The binder covers a mostly helical surface of its target, a metallophosphoesterase, where a patch of greasy side chains is bordered by polar ones.

Target sequence: MATKTTVILPDIQYPFHDALVLSKITKAILDIQPDHIFQIGDAIDFPQVSRWTKGTAGEYAPTLQKHIDGFKGVLMRLREAAPKATITWLEGNHDLRLRDFVQQYAAPLRTLDALTTENLFDLETYKVDYVRGPVRVATNTYAVHGHEAPGYASTPQAWDTKFGKRYGTDKNIIFGHTHQPYLLTKAFGFDGKVTPRFTMNVGSIMDPVRATYVKDGAVNWVMSFALLRDDGKRVYPELITMVDRGFWLNGVKY

Starting binder, 89 residues: SRKVLKLFVEYLGKTYKQDVATGSTPAELKKLKKAYEDLNKAMKKEAAKLKKKADDSGSEDDKRAYNIQELMIQILKVAFNIMYKHGQQ

Co-folded model of the target and the binder:
């Protein structure tokens, strides 16, 4: 039975991502040719919305168009690296910043098709599907961004409990949003009938230095991404964390 | 600024539809571009007034009003560029 592979891209938050790390992940995609590429949300940051509405003067003054064009370049390079893979962009909370601004301050524009994510980023050209969660990404495995489950949770176990209450305890859950990578594995069952399960945060590829500027403080995460191997019965997750902006995959150092 | 944006959407929506606008005539594209240029000029004039008011007062509310107007100008430019490009296809 053929194994299906999925690369899970975490929060990118263009332009605050680490461009070298993203280029290395793109090279790894080229080398392994996954069946699916799944971006878990918060692909773009839209800092223009945050700075303008909060009155914050930033050292950044690039236009919306410049950031839109820049992230289209990311999508183009992903498509070029994997011509046959499906590419899915799961909606995250930062991805919605522009739509929310339009609804609040420019309501007459809210119905303009030009301002949809699909049209802003020309997703038809790159054959990218833009979706809302939860989304099935592999056998019994579902992705959410993480902002959909409100309330504070500070530990992997607290998040797992929160997702269990909201989505059920019989599924694998993959998410991002908090930028704290981890893989929590469990087994459910009784009397010799044990079913494995995991909850995974895929982390982010936000540059920690640039994230400190944006969040006005120190950050305490490492960059990461994930690979799922699905044999049709079980999913084998691999959380890949960066050390000195490098990683290993399939015995190859990037 | 809501009144100006409402007129822009109503005018451009009636003149240019994204699903119908592929293969738009040169006259239709010229009309769309003219409407955008007129609105953009008006919005930039308003932005200059808001900037002067914010500079004179130094207030957070005035700075925010100026910043919102500048962002609206950028949003309209992005929307126009997409609509115009689709009309050329």
């Amino acid at each position: 039975m053929a194994t299906k592979t999925t690369v899970i891209l975490p929060d990118i938050q263009y332009p605050f991502h680490d461009a070298l790390v993203l280029s290395k992940i793109t090279k790894a995609i080229l080398d392994i040719q996954p069946d699916h590429i799944f971006q878990i949300g918060d692909a773009i940051d839209f800092p223009q919305v945050s700075r303008w509405t909060k009155g914050t003067a930033g050292e950044y003054a690039p236009t919306l168009q410049k950031h839109i064009d820049g992230f289209k370049g990311v999508l183009m390079r992903l498509r070029e690296a994997a011509p046959k893979a499906t590419i899915t962009w799961l909606e995250g909370n930062h991805d919605l910043r522009l739509r929310d601004f339009v609804q609040q301050y420019a309501a007459p524009l809210r119905t303009l098709d030009a301002l949809t994510t699909e049209n802003l980023f020309d997703l038809e050209t790159y054959k990218v599907d833009y979706v809302r969660g939860p989304v099935r990404v592999a056998t019994n495995t579902y992705a959410v961004h993480g902002h959909e489950a409100p309330g504070y949770a500070s530990t992997p176990q607290a998040w797992d409990t929160k997702f269990g209450k909201r989505y059920g305890t019989d599924k694998n859950i993959i998410f991002g949003h908090t930028h704290q990578p981890y893989l929590l594995t469990k087994a459910f069952g009784f009397d010799g009938k044990v079913t494995p399960r995991f909850t995974m945060n895929v982390g982010s590829i936000m540059d920690p230095v640039r994230a400190t500027y944006v969040k006005d403080g120190a950050v305490n995460w490492v960059m990461s991404f994930a690979l799922l191997r699905d044999d049709g019965k079980r999913v084998y997750p691999e959380l890949i964390t960066m050390v000195d902006r490098g990683f290993w995959l399939n015995g190859v150092k990037y | 600024s809501r009144k100006v944006l409402k007129l822009f959407v109503e005018y451009l929506g009636k003149t240019y539809k994204q699903d119908v606008a592929t293969g738009s005539t040169p006259a239709e594209l010229k009309k769309l571009k003219k409407a955008y240029e007129d609105l953009n000029k008006a919005m930039k004039k308003e932005a200059a007034k808001l900037k002067k008011k914010a500079d004179d007062s130094g207030s957070e509310d005035d700075k925010r009003a100026y910043n919102i107007q500048e962002l609206m100008i950028q949003i309209l430019k992005v929307a126009f560029n997409i609509m115009y490009k689709h009309g050329q296809q």

The binder's second helix lies across target Phe101, Leu109 and Leu115, while residues near its N-terminus meet target Pro108 and Asp113. Nothing here is assayed: a model predicts every structure and every effect on binding. Swaps are always in the binder, and target residues are marked as such.

## Mutant 1

Q: Any binding penalty from p.Met72Leu with p.Asn81Gln?

A: None is predicted, and no bonus either, so the starting design remains the running best. On the second helix, the shorter Leu72 keeps target Phe101 but loses target Tyr105. Gln81, like the asparagine, only grazes target Gln65.

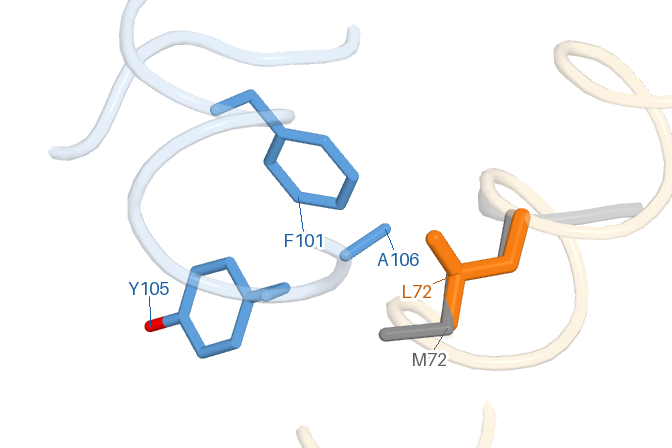
The p.Met72Leu swap, old side chain gray and new orange, beside target Phe101, Tyr105 and Ala106 in blue. Throughout, dashed lines are the polar contacts of just the one model drawn; the text follows the consensus of the predictions, so the two can differ.

## Mutant 2

Q: True or false: p.Leu71Met with p.Val78His changes binding very little.

A: False; predicted binding deteriorates sharply. Both helix positions gain neighbours: Met71 adds target Ala61 and Leu64, while His78 adds target Leu120 and a hydrogen bond to target Gln65. However, binder Gln74 loses its hydrogen bond to the target backbone. A polar ring may fit poorly where valine sat.

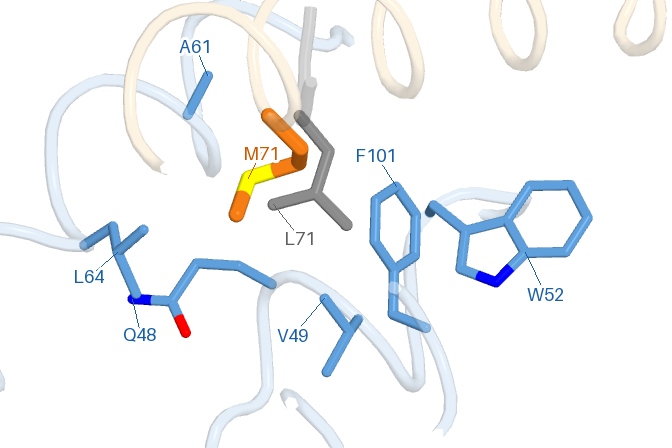
The p.Leu71Met swap among target Gln48, Val49, Ala61, Leu64 and Phe101.

## Mutant 3

Q: Do p.Lys6Phe and p.Leu76Ala leave binding unchanged?

A: Yes, about unchanged in the model. Phe6, in a loop, rests on target Pro108 as lysine did. The small Ala76 nearly loses target Leu109, suggesting that this helix contact is dispensable.

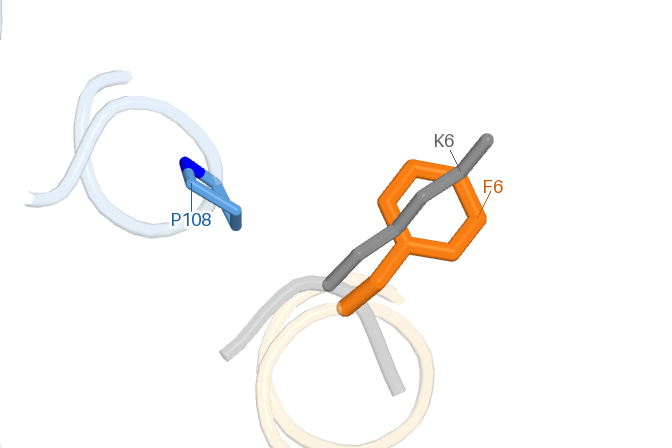
The p.Lys6Phe swap beside target Pro108.

## Mutant 4

Q: How do p.Arg64Gln and p.His86Gln alter recognition of the target?

A: Predicted recognition is essentially unchanged. On the helix, Gln64 trades arginine's hydrogen bond to the backbone of target Thr53 for one to target Tyr105. Position 86 only brushes target Asn119 either way.

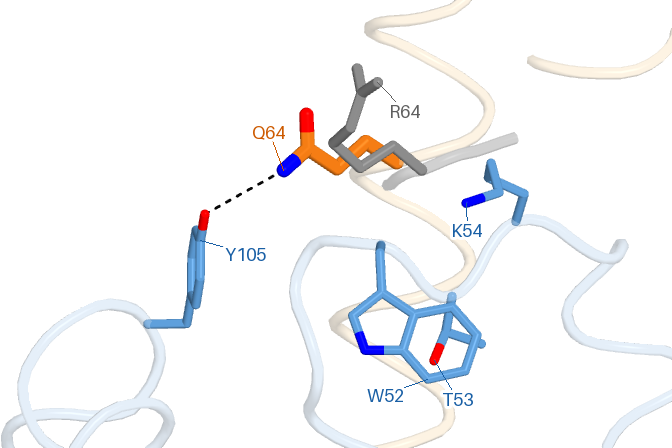
The p.Arg64Gln swap near target Thr53 and Tyr105.

## Mutant 5

Q: What do p.Gln74Lys and p.Ile75Phe do to affinity?

A: Computed affinity falls steeply, and the model cannot place the binder reliably. Gln74 had hydrogen-bonded to the backbone of target Leu64, and Ile75 had nestled among target Leu98, Phe101, Val102 and Leu115. An added charge or an oversized ring could each disrupt this stretch.

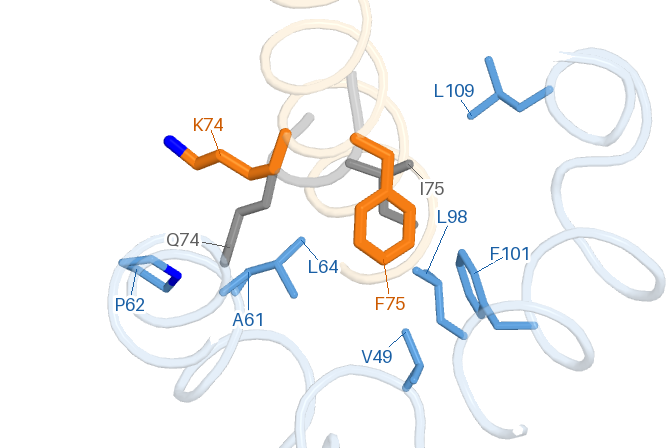
The p.Ile75Phe and p.Gln74Lys swaps near target Leu64, Leu98 and Phe101.

## Mutant 6

Q: Any binding penalty from p.Ile68Leu with p.Met83Arg?

A: Yes, a large predicted penalty, and no dependable pose. Binder Ile68 had lain against target Phe101 and Tyr105, and Met83 against target Leu112. Putting a charge beside that leucine seems the harsher change, but neither swap is tested alone.

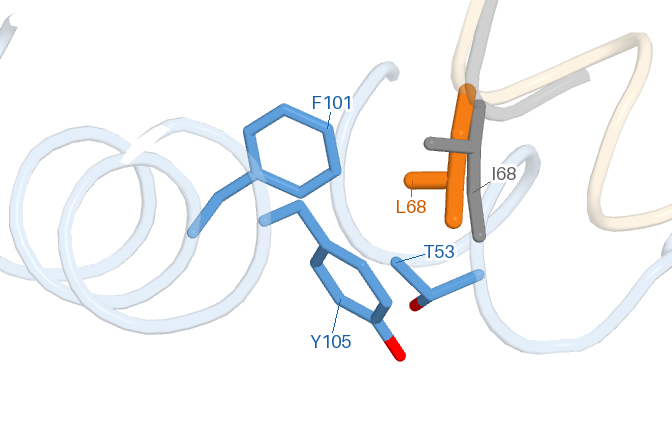
The p.Ile68Leu swap, laid onto the earlier pose, near target Phe101 and Tyr105.

## Mutant 7

Q: True or false: p.Gln18His with p.Gln74Ile changes binding very little.

A: False; modelled binding deteriorates greatly, and the binder sits differently. In its loop, His18 loses glutamine's contact with target Asp113. Ile74 touches target Leu64, Gln65 and Ile68, but its hydrocarbon side chain cannot replace the hydrogen bond.

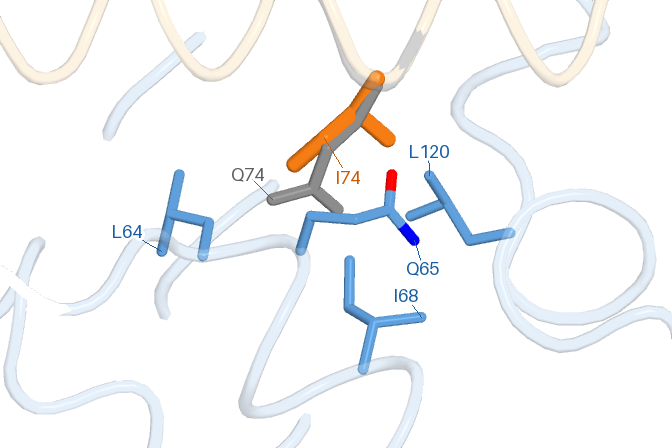
The p.Gln74Ile swap, with the old binder laid onto the new pose, near target Leu64, Gln65 and Ile68.

## Mutant 8

Q: Do p.Val78Ile and p.Ile82Val leave binding unchanged?

A: No, predicted binding goes up, and this becomes the running best. Ile78 keeps target Gln65 and Ile68, and its extra carbon reaches target Leu64. Val82 keeps target Ala114 but releases target Leu120. Binder Ile75 also gains target Leu64, and binder Val20 meets target Asp113 and Ala114. Together, the swaps may seat the helix more snugly.

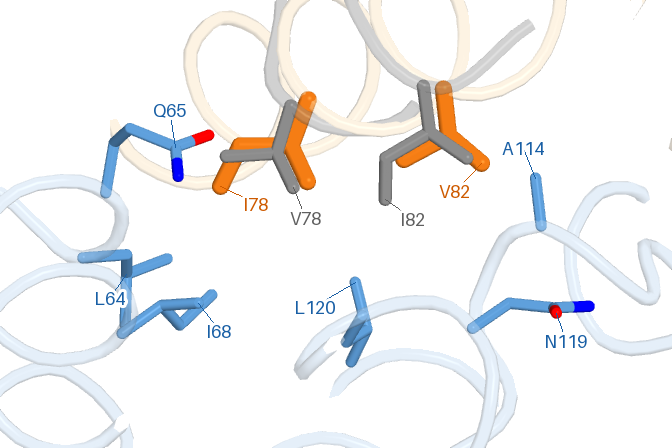
The p.Val78Ile and p.Ile82Val swaps near target Leu64, Gln65, Ile68, Ala114 and Leu120.

## Mutant 9

Q: How do p.Lys6Pro and p.Val82Glu alter recognition?

A: Predicted recognition worsens. Pro6 loses target Pro108. Glu82 still touches target Ala114, but brings a charge to a nonpolar contact, which may cost it favorable contact with water.

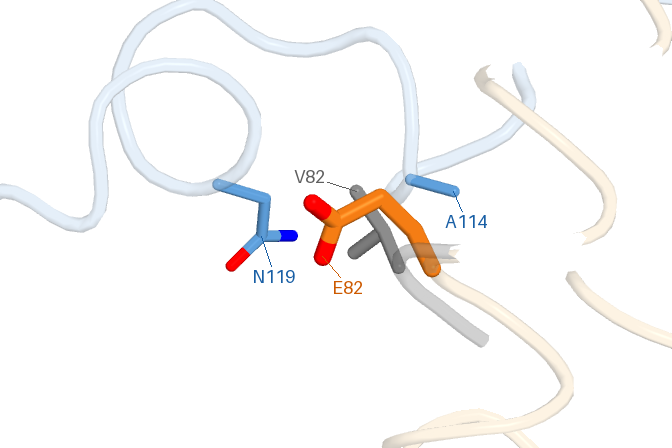
The p.Val82Glu swap beside target Ala114 and Asn119.

## Mutant 10

Q: What do p.Lys63Leu and p.Gln74Thr do to affinity?

A: There is no discernible effect on computed affinity. Leu63 merely skims target Gly55 and Thr56. Thr74 gives up the hydrogen bond and leans on target Ala61 and Leu64, so that bond appears replaceable. A new one, from binder Asn67 to the backbone of target Gly55, may compensate.

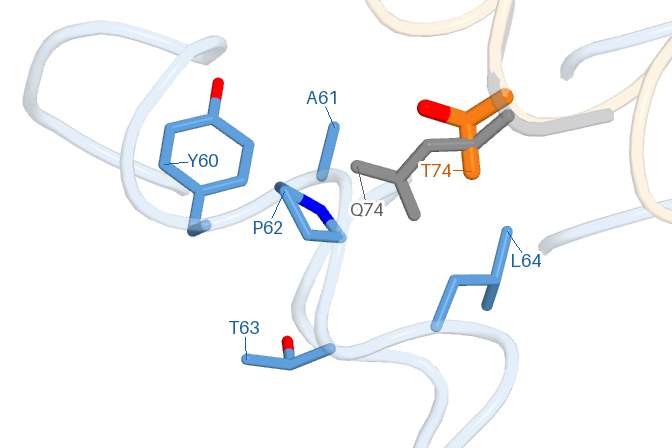
The p.Gln74Thr swap near target Ala61, Thr63 and Leu64.

## Mutant 11

Q: Any binding penalty from p.Asp19Met with p.Ile75Val?

A: The model sees neither penalty nor bonus. In the running best, loop residue Asp19 hydrogen-bonds to the backbone of target Asp113 and Ala114; Met19 has no lasting contact. Val75 loses target Leu64 and Leu98 but gains target Leu109. Binder Ile78 now reaches target Leu115 and Leu120, perhaps offsetting the losses.

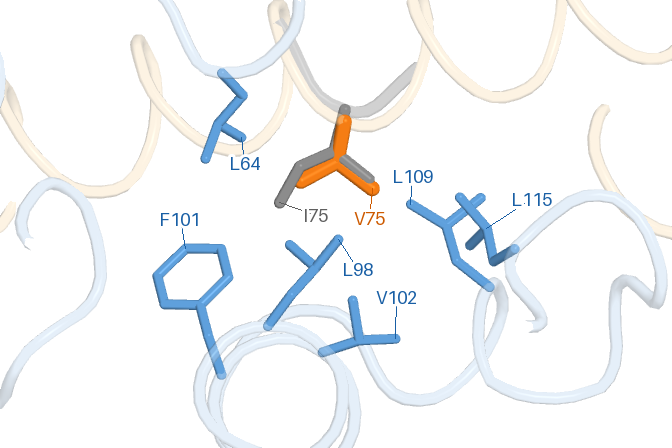
The p.Ile75Val swap among target Phe101, Val102, Leu109 and Leu115.

## Mutant 12

Q: True or false: p.Asp19Gln with p.Arg64Ser changes binding very little.

A: False; predicted binding deteriorates. Gln19 loses aspartate's hydrogen bonds, and Ser64 loses a faint contact with target Gly55. Since Met19 shed the same bonds without a net cost, their loss is an incomplete explanation.

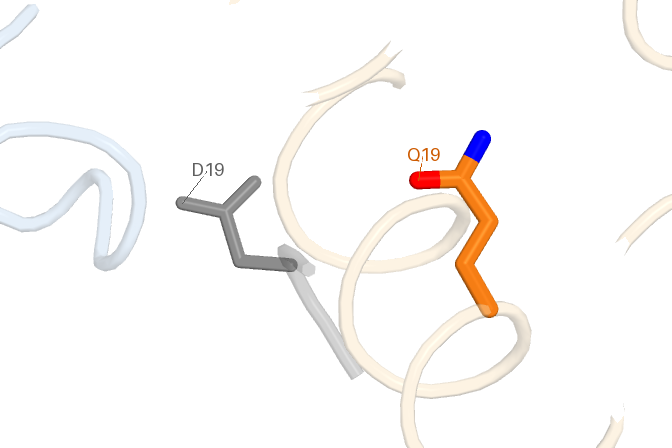
The p.Asp19Gln swap, with the old binder laid onto the new pose and no target residue near enough to draw.

## Mutant 13

Q: Do p.Asp19Glu and p.Ile78Phe leave binding unchanged?

A: No, modelled binding goes far down. Glu19 keeps the charge but not the contacts. Phe78 adds target Leu120, while binder Ile75 loses target Leu64. As with His78, a ring may be too bulky here, though both come with a second swap.

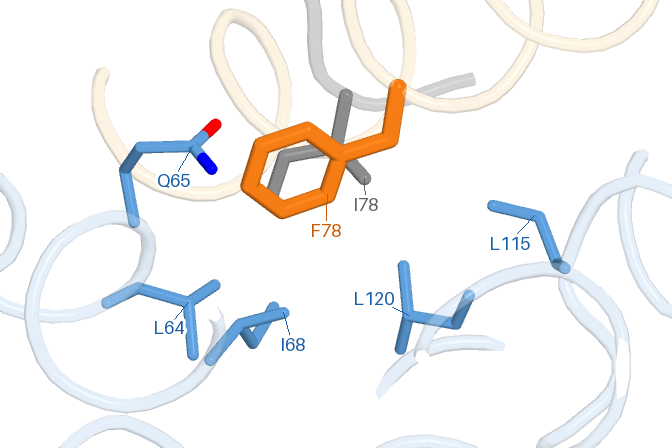
The p.Ile78Phe swap among target Leu64, Gln65, Ile68 and Leu120.

## Mutant 14

Q: How do p.Lys6Tyr and p.Asp19Tyr alter recognition?

A: Recognition is predicted to worsen. Tyr6 keeps target Pro108, whereas Tyr19 and nearby binder Val20 let go of target Asp113 and Ala114. Similar losses were tolerated with Met19, so the cause is uncertain.

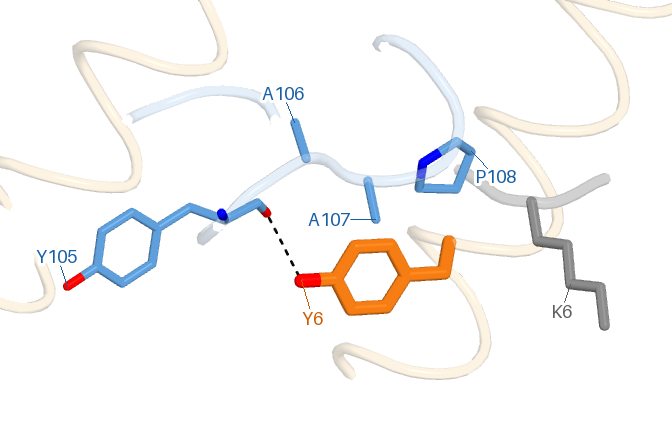
The p.Lys6Tyr swap, with the old binder laid onto the new pose, near target Ala106 and Pro108.

## Mutant 15

Q: What do p.Asp19Glu and p.Gln74Tyr do to affinity?

A: Expected affinity drops heavily, and the pose shifts. Glu19 again makes no stable contact. Tyr74 hydrogen-bonds to target Gln65 instead of the backbone of target Leu64, and its bulk may displace the helix.

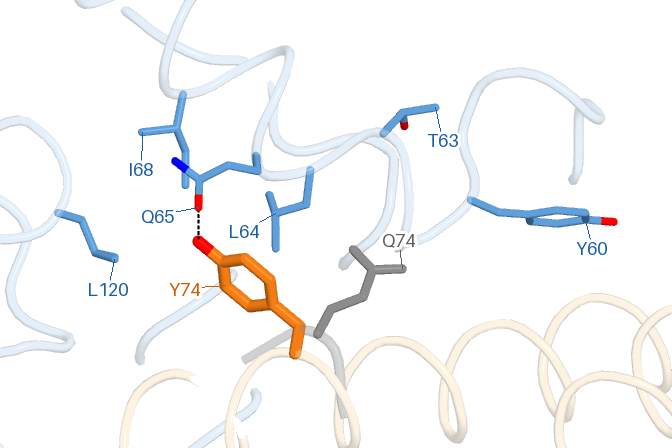
The p.Gln74Tyr swap near target Thr63, Leu64 and Gln65.

## Mutant 16

Q: Any binding penalty from p.Lys6Ile with p.Glu60Phe?

A: No penalty is predicted, nor any bonus. Ile6 keeps target Pro108. On the helix, Phe60 settles against target Gly55, which glutamate only grazed, but a glycine offers a ring little to bury.

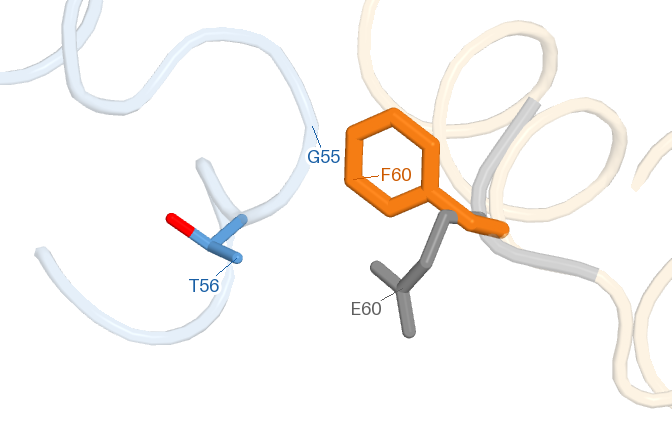
The p.Glu60Phe swap beside target Gly55 and Thr56.

## Mutant 17

Q: True or false: p.Leu7Phe with p.Phe8Asn changes binding very little.

A: False; predicted binding improves, giving a new running best. Neither old residue held the target steadily. Now the loop's Phe7 covers target Leu112, and the backbone of Asn8, in the first strand, hydrogen-bonds to target Thr111. As the pose shifts, binder Lys3 and the backbone of Lys6 hydrogen-bond to target Asn119 and Asp113, respectively. These gains apparently outweigh lost contacts, including binder Val9 with target Leu109.

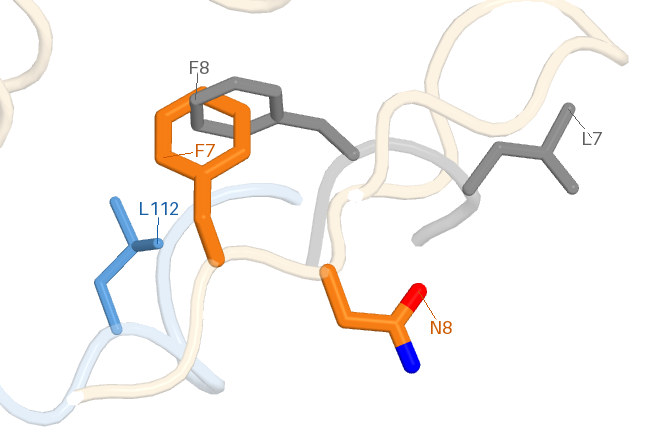
The p.Phe8Asn and p.Leu7Phe swaps, with the old binder laid onto the new pose, beside target Leu112.

## What this target wants

The best design overall carries p.Leu7Phe, p.Phe8Asn, p.Val78Ile and p.Ile82Val. It is predicted to bind far better than the start, with a confidently modelled interface.

Final binder: SRKVLKFNVEYLGKTYKQDVATGSTPAELKKLKKAYEDLNKAMKKEAAKLKKKADDSGSEDDKRAYNIQELMIQILKIAFNVMYKHGQQ

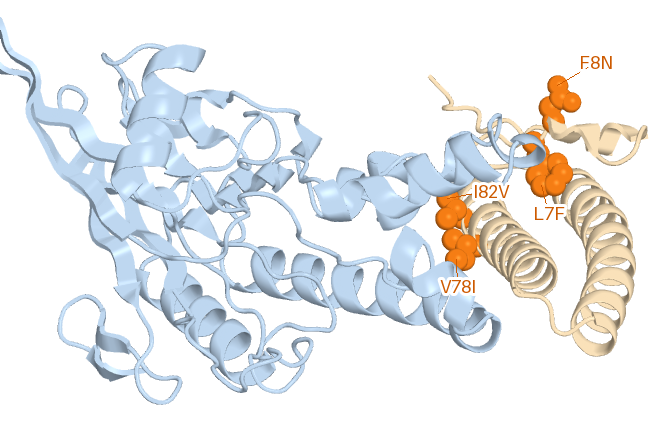
The final complex, target pale blue and binder pale orange, with side chains changed from the start as orange spheres.

The predictions favor a helix face of medium-sized nonpolar side chains. Binder Ile68, Leu71 and Ile75 gather around target Phe101, Ile78 meets target Leu64 and Ile68, and Val82 and Met83 cover target Ala114. Position 74 suits glutamine or threonine. Near the N-terminus, the model favors Phe7 on target Leu112 together with Asn8, whose hydrogen bond uses its backbone. Positions 60, 63, 81 and 86 look permissive.

The predictions disfavor rings at 74, 75 and 78, lysine or isoleucine at 74, and charges at 82 and 83. Asp19 is safest left alone, although it has no steady contact in the final pose. Because every swap comes paired, these preferences are inferences, and extra contacts alone do not ensure better predicted binding.